# A minibinder against invasion protein IagB

The binder covers a mostly helical surface of invasion protein IagB from Burkholderiales. Tryptophans and other nonpolar side chains lie beside a short loop, with lysines, an arginine and a pair of aspartates nearby. All structures and outcomes here are computed, and none has been checked by experiment.

Target sequence: MKKLLAFVILASVSLQSWGYCFKEAAKRYSVDESLLRAIAKTENASFDPNLVRTSKEGWEFMGLMMVSSIWLPELKKFGIDRERLLEPCVNVNVGAWVLADGMHKYGRTWKAVGAYNTGKYSKDDDAQMRYINKVWKNLHGVNR

Starting binder sequence: LFLPLYYLGYSEEEAKELYKEVKKMGGKTAKEKMKAQAKVGERKNMKEQGLDPDNPEDVKKFDE

At the start, the binder's N-terminal loop lies against target R108, T109, W110 and W136. Its second helix runs from target D125 and M129 toward H104 and K105, which its third helix also reaches. Each trial makes one or more swaps in the baseline, the best design so far, and is compared with it.

## The second helix and the N-terminal loop

Trial 1, A38H, is predicted to be harmful. Binder A38 sits against target Y106 and K111, and with histidine there the binder cannot be placed reliably. The ring is probably too large for a space that suits a methyl group.

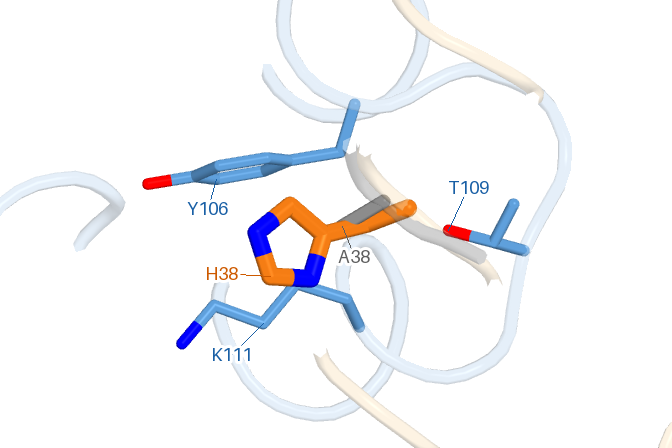
A38H beside target Y106, T109 and K111, with the old side chain gray, the new one orange and target residues blue. Here and below, any dashes link polar atoms that lie close in one sampled model; only those that persist from model to model count as bonds in the text.

Trial 2 combines Y7F+M34Q and ranks far worse. Binder Y7 rests on target W136 and L139, while M34 lies among target K111, D125, M129 and I132. The variant has no dependable pose. A polar amide may be a poor substitute for methionine here, but its effect cannot be separated from the loss of the tyrosine hydroxyl.

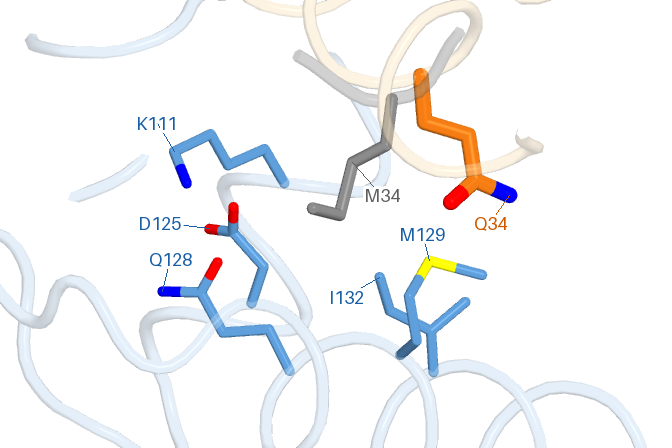
M34Q, overlaid on the earlier pose, among target K111, D125, M129 and I132.

In trial 3, Y10K is disfavored by the calculation. Binder Y10, in the loop, lies along target R108 and hydrogen-bonds to its backbone. The new placement is uncertain, but lysine removes the ring and could bring a positive charge close to the arginine.

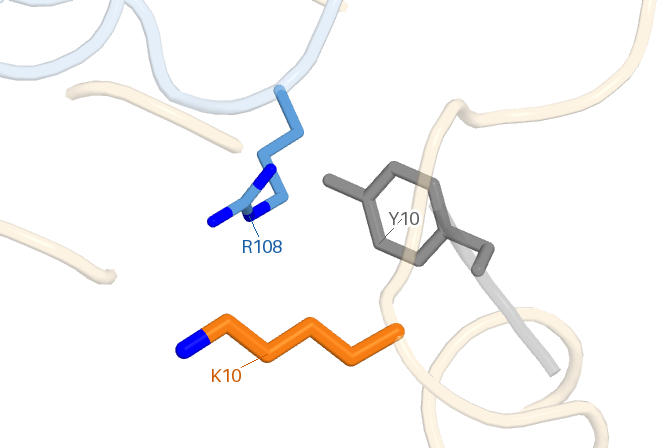
Y10K next to target R108.

Trial 4, G41Q, is predicted to be very damaging. Binder G41, in the second helix, only grazes target Y106 and G107, and the variant yields no trustworthy model of the complex. The lack of a side chain may be what lets the helix approach so closely.

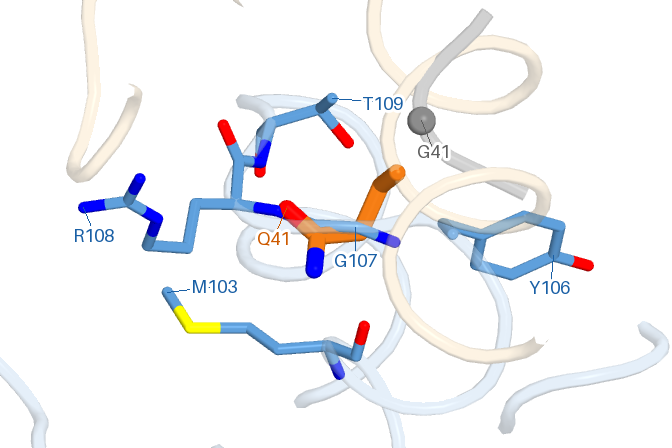
G41Q, superimposed on the earlier pose, near target Y106, G107 and R108.

## Around the target's tryptophans

Trial 5, L3Y+Q49T, ranks better and becomes the baseline. Binder Y3 keeps leucine's contacts with target W110, I132 and W136, and adds a hydrogen bond to N133 and a backbone hydrogen bond to W110. Neighboring binder F2 now settles against target W110 and M129. In the second helix, Q49 brushes target H104, whereas T49 makes no lasting contact. The new bonds suggest tyrosine as the cause, though the swaps are not tested separately.

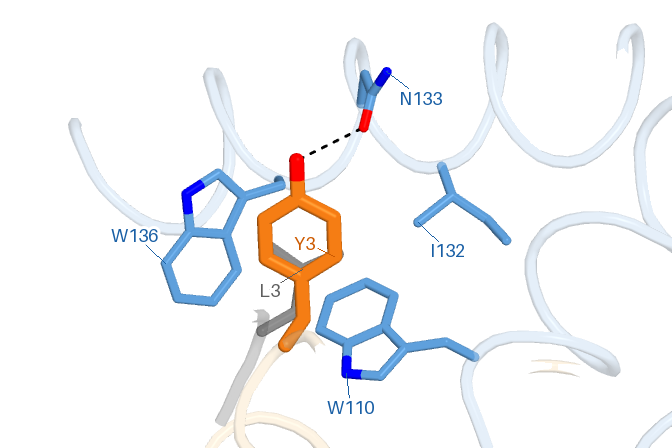
L3Y among target W110, I132, N133 and W136.

In trial 6, L5F is strongly disfavored. Binder L5 leans on target T109, and the phenylalanine variant cannot be positioned with confidence. A larger, rigid ring may keep the binder's loop from seating.

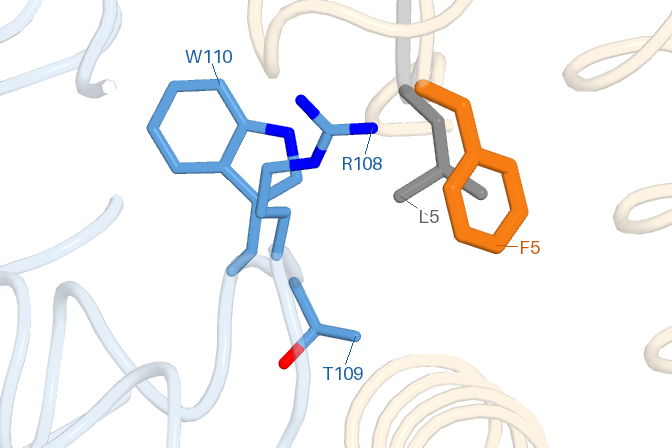
L5F beside target R108, T109 and W110.

Trial 7, F2Y+K35Q, ranks far worse. Binder F2 touches target W110, M129 and I132, and binder K35 forms a salt bridge with target D125. No reliable pose emerges. Adding a hydroxyl at a nonpolar patch, removing the charge pair, or both could be responsible.

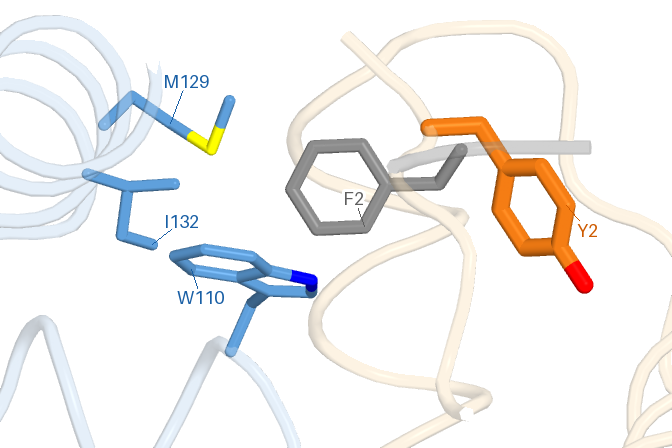
F2Y near target W110, M129 and I132.

Trial 8 pairs F2L+D63E and is predicted to be harmful. Binder L2 does not hold phenylalanine's place on target W110, M129 and I132. In the third helix, E63 loses aspartate's salt bridge to target K105 and its backbone hydrogen bond to Y121, and binder E42 stops packing against that lysine. Both swaps are chemically conservative, yet both give up contacts, so either may matter.

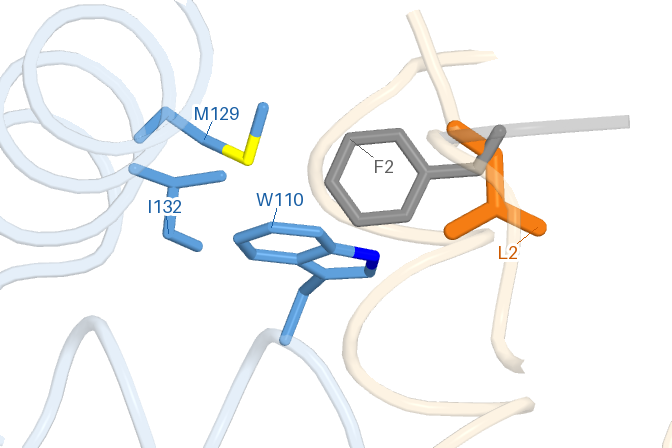
F2L with target W110, M129 and I132.

The calculation for trial 9, Y3F+D63E, disfavors the pair. Binder F3 still meets target W110, I132 and W136, but without the hydrogen bonds to N133 and W110. Binder E63 only skims target K105 and Y121, and binder G9 loses its backbone bond to target R108. This fits a role for the tyrosine hydroxyl, although D63E, shared with trial 8, could account for the decline.

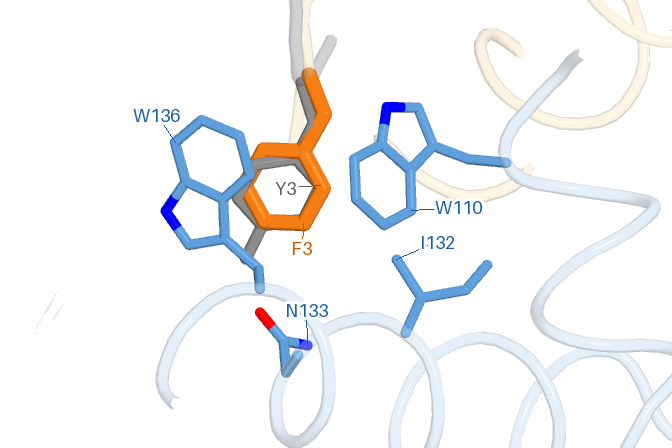
Y3F among target W110, I132, N133 and W136.

## The edges of the interface

Trial 10, G26P+A30P, is predicted to be helpful, and both swaps are carried forward. Binder position 26, in a loop, has no stable target contact before or after, and position 30, early in the second helix, just brushes target M129 either way. The backbone bond from binder G9 to target R108 disappears. Contacts do not explain the gain; the prolines may stiffen the approach to the helix.

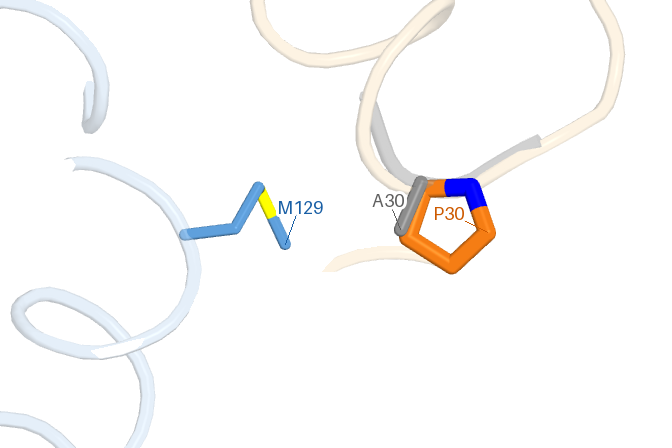
A30P near target M129.

Trial 11, F2E+F62K, is predicted to be severely damaging. Binder F2 lies on target W110, M129 and I132, and binder F62 on target H104 and K105. The variant's position is unresolved. Plausibly, glutamate is ill suited to the nonpolar patch and lysine is repelled by target K105, but their shares are unknown.

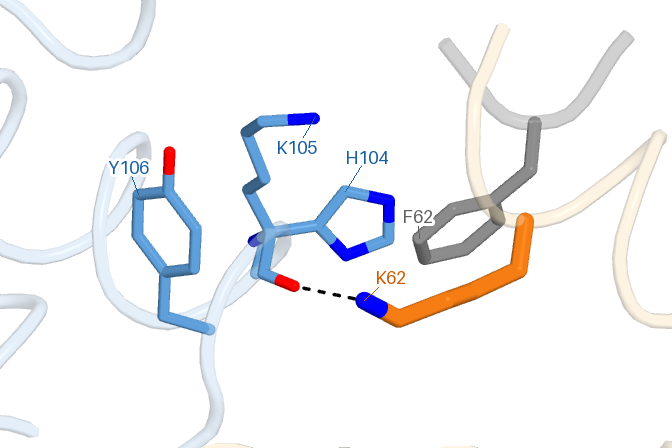
F62K beside target H104, K105 and Y106.

In trial 12, L18M is favored by the calculation and joins the baseline. Binder L18, in the first helix, has no persistent target contact, while methionine lightly touches target T109. Binder L8 gains contact with target V113, and binder D63 loses its backbone bond to target Y121. The benefit may be indirect, through a small adjustment in how the loop sits.

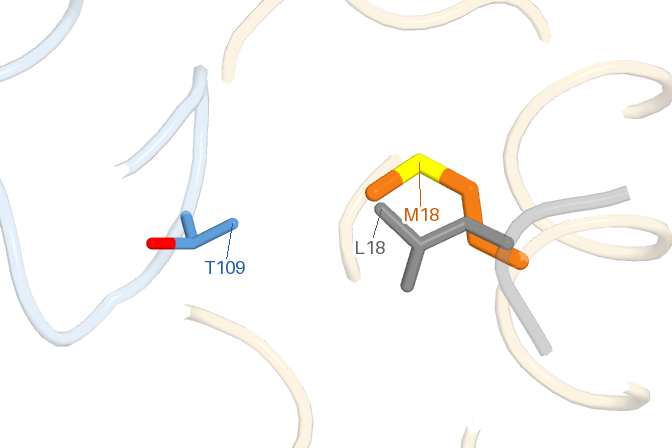
L18M near target T109.

## The target's short loop and its neighbors

Trial 13, Y10D+M34R, ranks far worse. It replaces the binder's ring on target R108 and its methionine among target K111, D125, Q128, M129 and I132, leaving no credible pose. Aspartate and arginine might seem natural partners for target R108 and D125. Taken with trials 2 and 3, however, the result suggests that these sites depend on packing that polar or charged replacements do not supply.

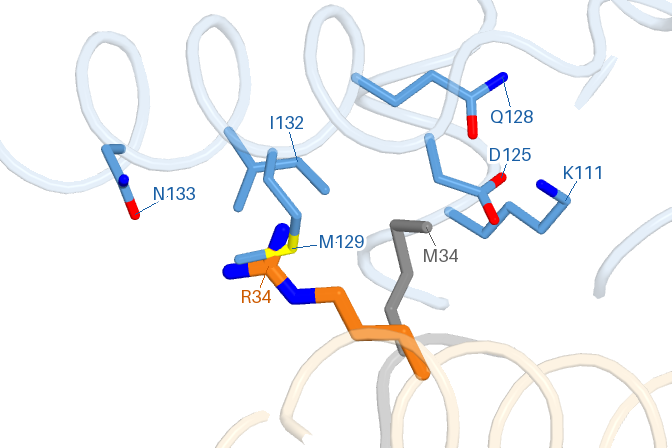
M34R, overlaid on the earlier pose, among target K111, D125, Q128, M129 and I132.

Trial 14 applies L5F to the current baseline and is strongly disfavored. Binder F5 touches target T109, as leucine does, but binder F2 and Y3 both come away from target W110, and Y3 loses its backbone bond there. The ring appears to keep its own contact at its neighbors' expense, which may also explain trial 6.

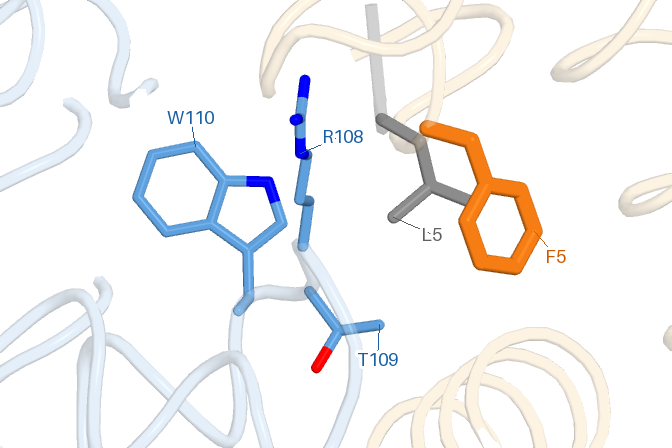
L5F with target R108, T109 and W110.

Trial 15, Q37E, is predicted to be advantageous and is kept. Binder Q37, in the second helix, rests against target T109, whereas glutamate has only glancing contact with target Y106, T109 and W110. No new salt bridge accounts for the gain. A negative charge may simply suit a region that includes target R108 and K111.

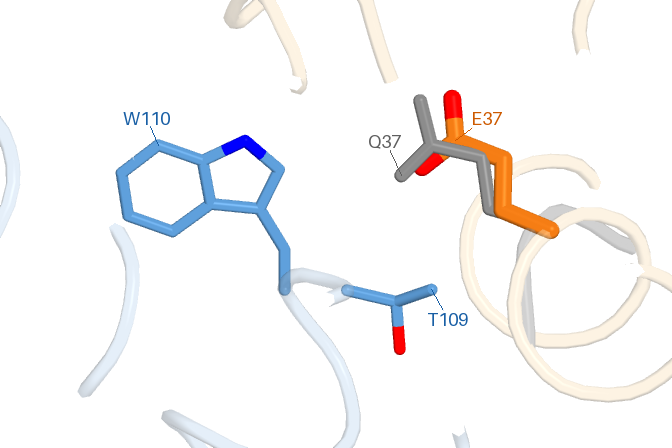
Q37E beside target T109 and W110.

In trial 16, Y7F+L8F ranks worse. Binder F7 keeps target L139 but loses W136. Binder F8 retains target L35, R108, T109 and W110, loses V113, and adds a backbone hydrogen bond to R108. Backbone bonds also return from binder G9 to target R108 and from binder D63 to target Y121, while binder Y3 loses its hydrogen bonds to target W110 and N133. The losses around the tryptophans seem to outweigh the gains, though neither swap can be singled out.

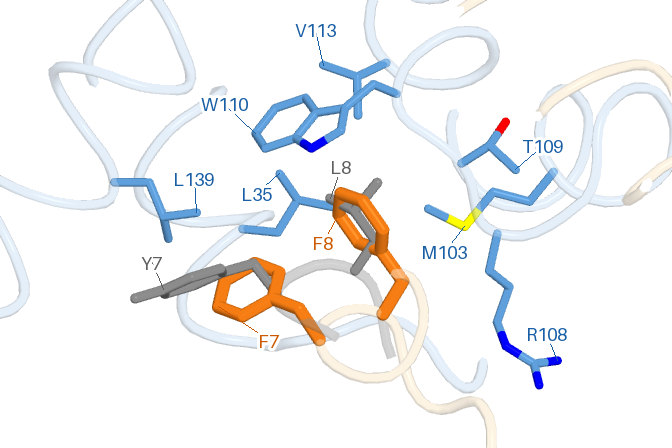
Y7F+L8F among target L35, R108, W110, V113 and L139.

## The whole interface

The best design carries L3Y+L18M+G26P+A30P+Q37E+Q49T. It ranks far better than the start, and its interface is predicted with confidence.

Final binder sequence: LFYPLYYLGYSEEEAKEMYKEVKKMPGKTPKEKMKAEAKVGERKNMKETGLDPDNPEDVKKFDE

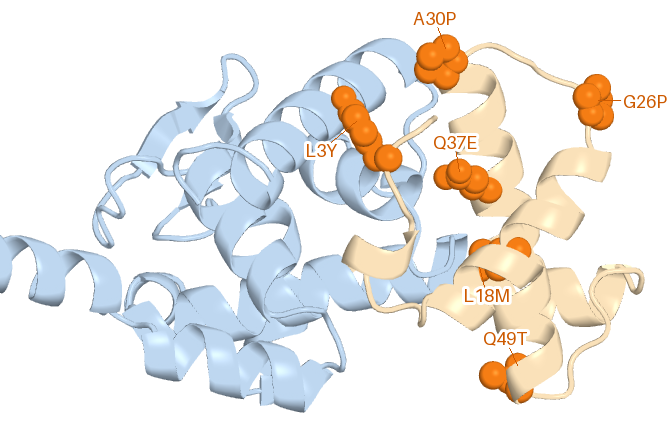
The final complex, with the target pale blue, the binder pale orange and side chains that differ from the start as orange spheres.

The predictions favor a binder loop fitted closely around target W110 and W136. Binder Y3 supplies both a ring for packing and a hydrogen bond to target N133, supported by binder P4, Y7 and leucines at 5 and 8, while Y10 covers target R108. Phenylalanine remains the preferred choice at binder position 2, although it is only ever swapped alongside another residue and is not among the final model's main contacts.

Along the second helix, the favored design has methionine at 34, small residues at 38 and 41, and N45 bonding to the target backbone. Charges are complementary: binder K31 and K35 meet target D126 and D125, and binder E42 and D63 meet target K105, next to where binder F62 rests on target H104. Binder M18, E37 and the proline pair at 26 and 30 are favored despite little direct contact.

The predictions argue most clearly against added bulk at binder positions 5, 38 and 41, and against lysine at 10. Paired swaps also caution against replacing nonpolar contacts with polar or charged groups, lengthening binder D63, or disturbing the hydrogen bonds of binder Y3.